User: What surface does this nanobody cover on its target, a TIL domain-containing protein from Zophobas morio?

Target: MDYKFILFLILFSIIWKTSTAIECGENEEPTDCLDPCLPTCLQPYHVTCNFFVCNEGCQCKPGFLRSGPGESCIAPTECGAYCLENQEYTSCGSECPDTCTLRNQKCTDNCVMGCYCKKNYILDWLMGECILEESCFLAS

Starting nanobody: EVQLQASGGGLVQAGGSLRLSCAASRSISIILYNGWYRQAPGKQRELVASIIINGKIKYPDSVKGRFAISRDNAENTVYLQMNSLKPEDTAVYYCNTYIDERTAFWGQGTQVTVSS

Model: It covers a short target strand, T48 to N50, and loops that include W125 and E129. The binder's CDR3 pairs with the strand, while CDR1 and CDR2 meet the loops. All structures and outcomes here are computed, and none is confirmed by experiment. Numbering is sequential along each chain, without an antibody scheme.

User: Is binding impaired by R102G/F105W in the binder's CDR3?

Model: Yes, predicted binding is impaired, so the start remains the running best. Glycine keeps the backbone pairing with target T48 but loses arginine's hydrogen bonds to the H46 and E95 backbones and its contact with L126. Tryptophan adds contact with target F51, perhaps too little to compensate.

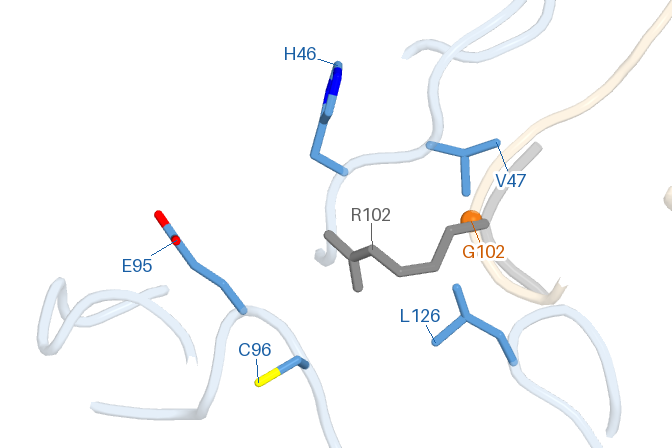
R102G near target H46, E95 and L126, with the old side chain gray, the new residue orange and the target blue. Each close-up shows one of several predicted models, with close polar atoms joined by dashes; the text goes by what most predictions agree on, which may be fewer bonds.

User: Is the I30N/A104T mutant going to bind worse?

Model: No, it is predicted to bind better and becomes the running best. In CDR3, T104 keeps the backbone bonds to target T48 and N50 and now rests against C49, plausibly because branched threonine suits a strand. CDR1 position 30 makes no lasting contact either way, though it could contribute indirectly.

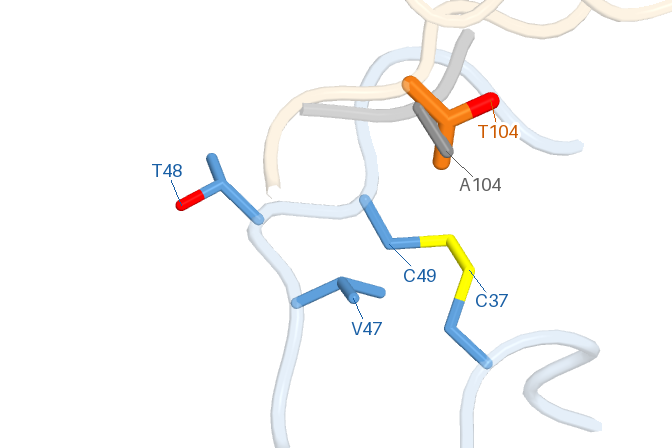
A104T beside target T48 and C49.

User: Would Y98R/F105N disrupt binding?

Model: Yes, modelled binding is badly disrupted. In CDR3, Y98 lies against target V47, W125 and M127. Arginine hydrogen-bonds to the W125 and L126 backbones but covers less of that nonpolar patch, while asparagine bonds to target N50. The new polar contacts seem a poor exchange for aromatic rings.

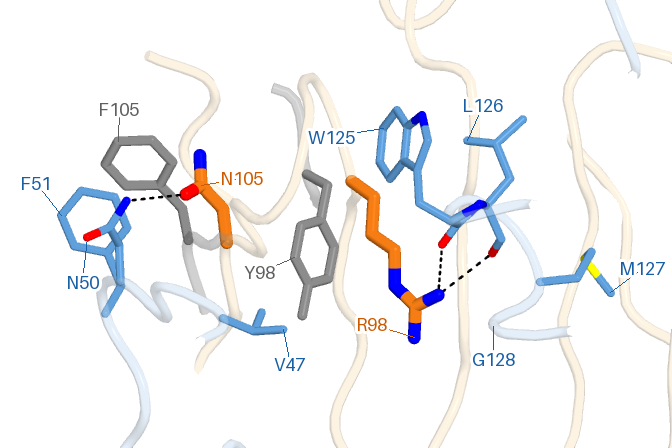
Y98R/F105N with target V47, N50, F51, W125 and M127.

User: Is binding impaired by L32Q/F105Y?

Model: Not at all; predicted binding is enhanced, making this the running best. Tyrosine retains phenylalanine's contacts with target N50 and F51. In CDR1, leucine's packing against target W125 gives way to a glutamine that only grazes T101 and W125. These contacts don't explain the gain.

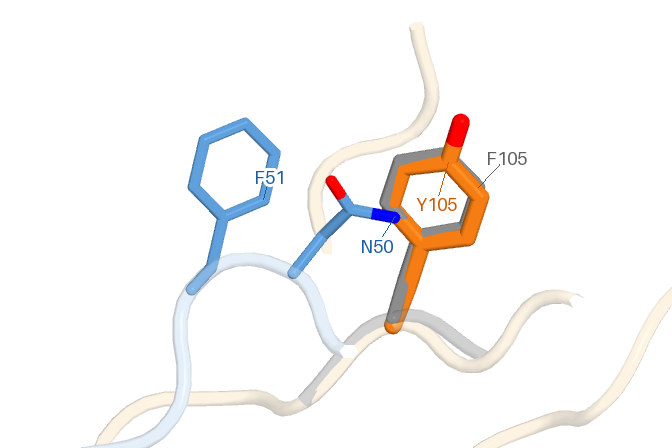
F105Y beside target N50 and F51.

User: Is the E101Q/T104H mutant going to bind worse?

Model: Yes, far worse in the prediction. CDR3's E101 hydrogen-bonds to target T99, T101 and the L126 backbone. In the mutant the pose shifts: Q101 takes over binder R102's bonds to target H46 and T48, and H104 loses the pairing with target N50. The loop appears to slip out of register, and either substitution could be responsible.

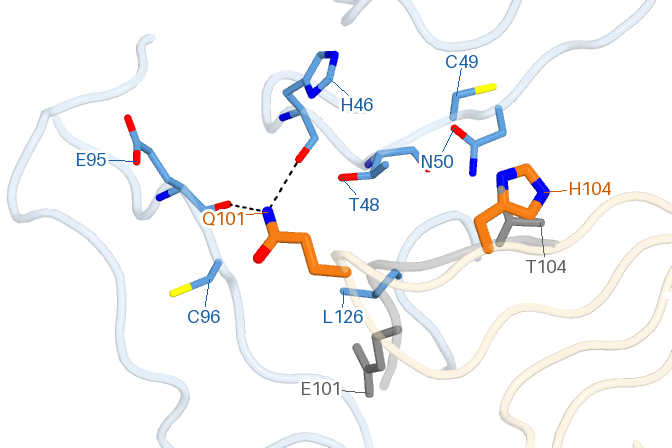
E101Q/T104H near target H46, T48, N50 and E95, with the old binder laid onto the new pose.

User: Would N34S/I52T disrupt binding?

Model: No, it enhances computed binding, and both substitutions join the running best. CDR1 position 34 has no stable target contact before or after. In CDR2, threonine only brushes target W125, where isoleucine packs against it. The contacts offer no clear reason for the improvement.

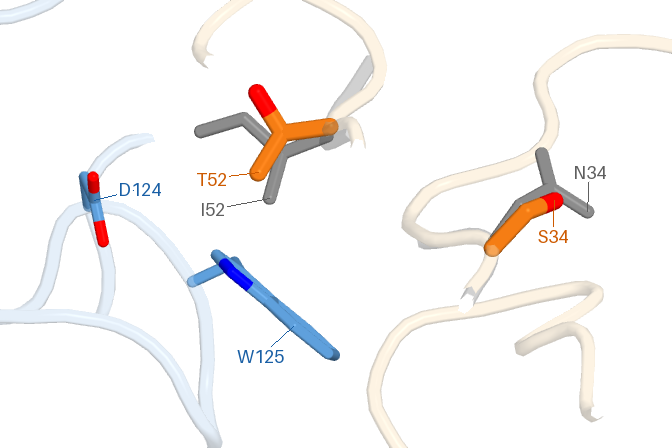
N34S/I52T with target D124 and W125.

User: Is binding impaired by Y98R/R102K?

Model: Yes, predicted binding is severely impaired, and the mutant cannot be placed reliably. Arginine may suit the target's nonpolar patch less than Y98 does, and lysine may be unable to bridge the target H46 and E95 backbones as R102 does.

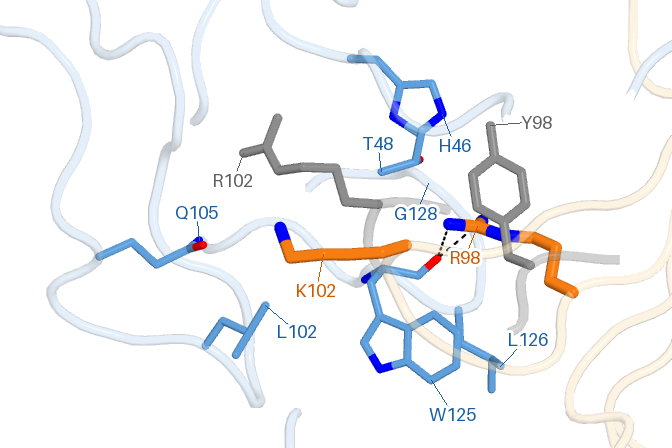
Y98R/R102K with target H46, T48, W125 and L126.

User: Is the Y33F/N54S mutant going to bind worse?

Model: No, it is expected to bind about equally, so the running best stays. Either ring at CDR1 position 33 lies against target W125, suggesting the hydroxyl is dispensable. CDR2 position 54 loses only a glancing contact with target S140.

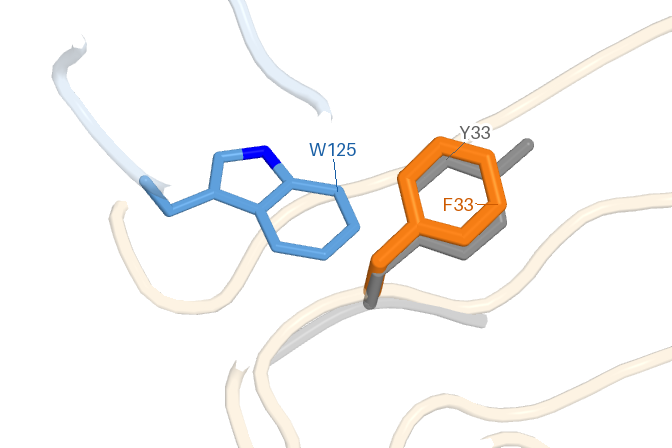
Y33F beside target W125.

User: Would Y98F/Y105F disrupt binding?

Model: Yes, modelled binding falls sharply. Only the hydroxyls go: F98 still meets target V47, W125 and M127, and F105 still meets target N50 and F51. The contacts leave this large loss unexplained.

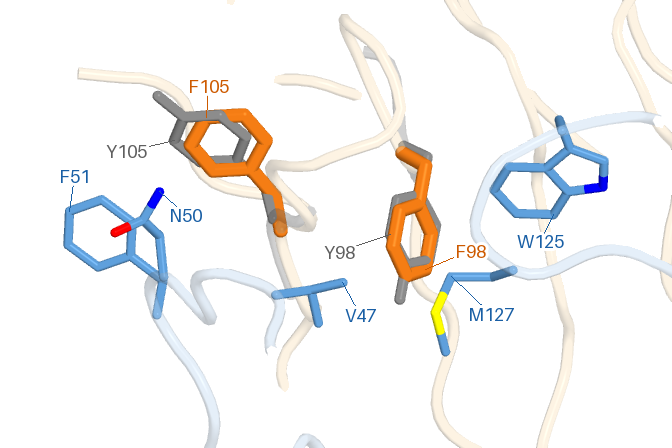
Y98F/Y105F with target V47, N50, F51, W125 and M127.

User: Is binding impaired by Y33F/E101Y?

Model: Yes, heavily, according to the prediction, which yields no trustworthy pose. Since Y33F is tolerated alongside N54S, suspicion falls on E101Y. A bulky ring probably cannot reproduce glutamate's hydrogen bonds to target T99, T101 and L126.

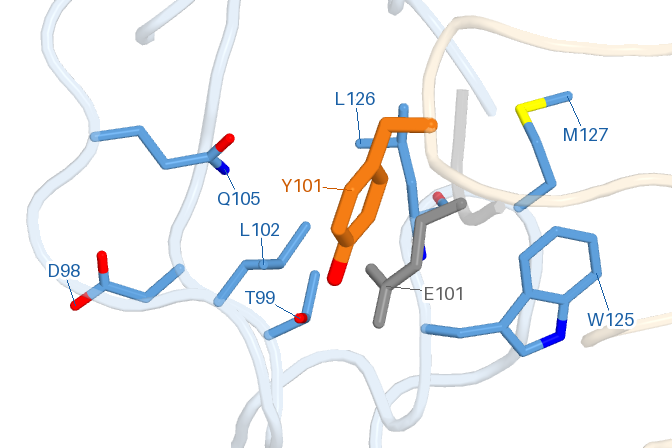
E101Y near target T99, L102, W125 and L126, with the mutant laid onto the earlier design's pose.

User: Is the Y98F/Y105G mutant going to bind worse?

Model: Yes, it is predicted to bind far worse. F98 keeps tyrosine's contacts, but G105 gives up packing against target N50 and hardly reaches F51. Binder Q39 also loses its hydrogen bond to target N55. Flexible glycine may loosen the paired strand, though Y98F could share the blame.

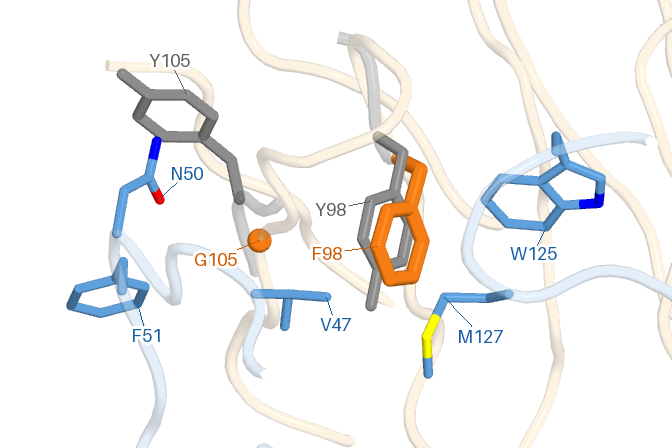
Y98F/Y105G with target V47, N50, F51, W125 and M127.

User: Would T104S/Y105F disrupt binding?

Model: Yes, computed binding is strongly disrupted. Serine preserves the backbone pairing but lacks threonine's methyl group and loses contact with target C49. F105 keeps its ring contacts, so the missing methyl is a plausible cause, but the missing tyrosine hydroxyl may matter too.

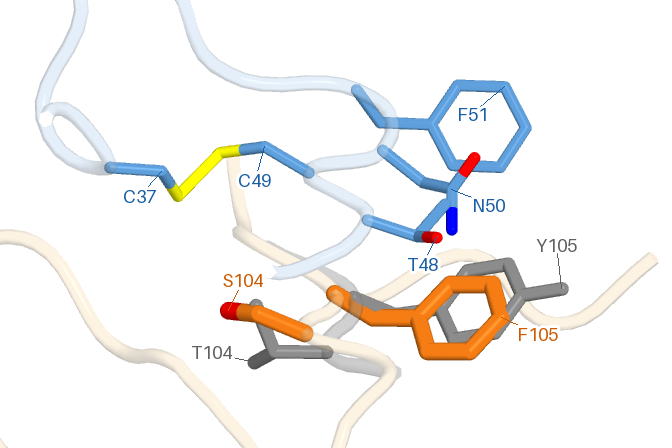
T104S/Y105F along target T48, C49, N50 and F51.

User: Is binding impaired by R102I/T103V?

Model: Yes, predicted binding is greatly impaired. Isoleucine still touches target L126 and pairs with T48, but its side chain cannot hydrogen-bond to H46 or E95. Valine, like threonine, sits against target T48. As with R102G, losing arginine's bonds is the likelier explanation.

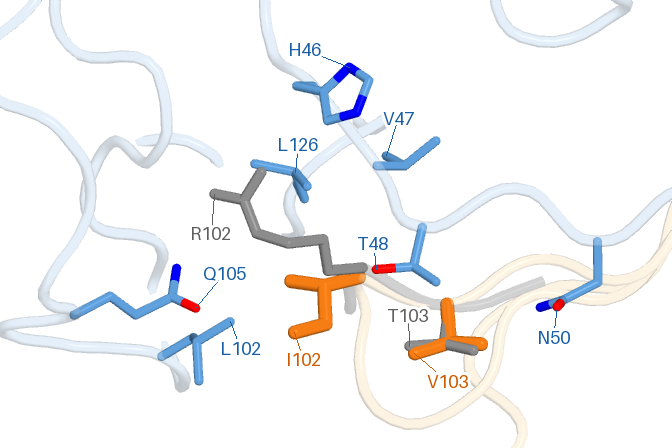
R102I/T103V near target H46, V47, T48 and L126.

User: Is the T104D/Y105F mutant going to bind worse?

Model: Yes, it is expected to bind far worse, and its placement is uncertain. Aspartate would put a charge where threonine nestles against target C49, and it generally suits strands poorly. Its effect cannot be separated from that of Y105F.

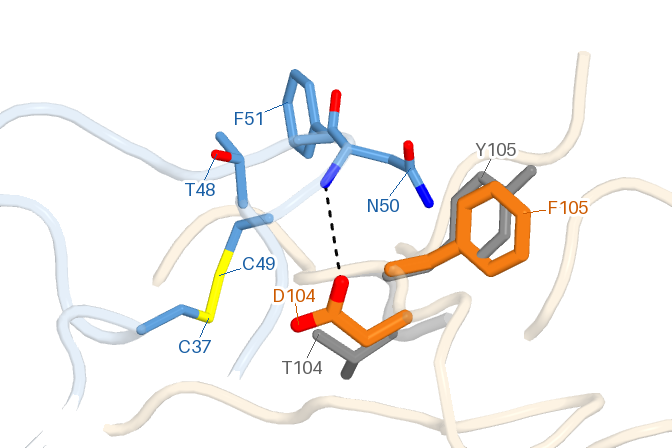
T104D/Y105F with target T48, C49, N50 and F51.

User: Would Y33L/K56V disrupt binding?

Model: Yes, modelled binding is severely disrupted, with no dependable pose. Leucine removes the ring lying against target W125, and valine cannot form the salt bridge from CDR2's K56 to target E129. Either loss could matter.

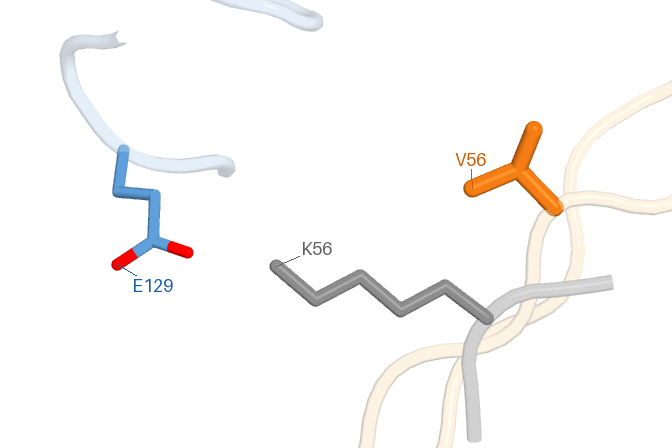
K56V with target E129.

User: Which design is best overall?

Model: The one carrying I30N/L32Q/N34S/I52T/A104T/F105Y. It is predicted to bind far better than the start, with a confidently modelled interface.

Final nanobody: EVQLQASGGGLVQAGGSLRLSCAASRSISNIQYSGWYRQAPGKQRELVASITINGKIKYPDSVKGRFAISRDNAENTVYLQMNSLKPEDTAVYYCNTYIDERTTYWGQGTQVTVSS

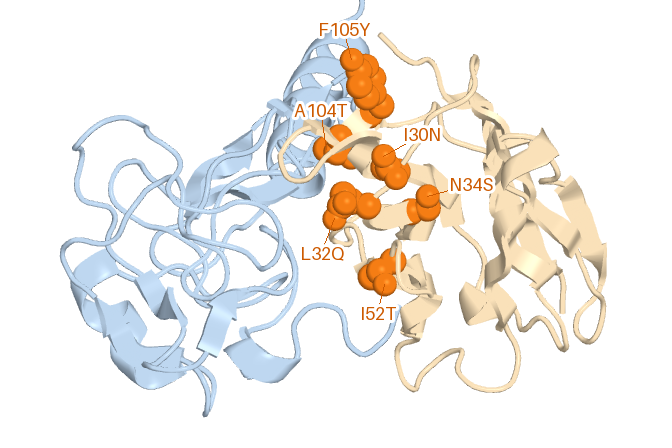
The whole final complex, with the target pale blue, the binder pale orange and side chains that differ from the start as orange spheres.

User: What does this target want from a binder?

Model: The predictions favor a CDR3 whose backbone pairs with target T48 and N50 through binder positions 102 and 104, continuing into framework W106. Along that strand, they favor threonine at 104 against target C49 and tyrosine at 105 against target N50 and F51.

Against the loops, they favor tyrosine at 98 on the target's V47, W125 and M127 patch, glutamate at 101 bonding to target T99 and T101, and arginine at 102 reaching the target H46 and E95 backbones. The best design also keeps an aromatic ring at 33 on target W125 and lysines at 56 and 58 beside target E129.

They argue against shrinking or charging position 104, replacing E101 or R102, and swapping the CDR3 tyrosines, even for phenylalanine. Because the substitutions all come in pairs, each single-position preference remains an inference.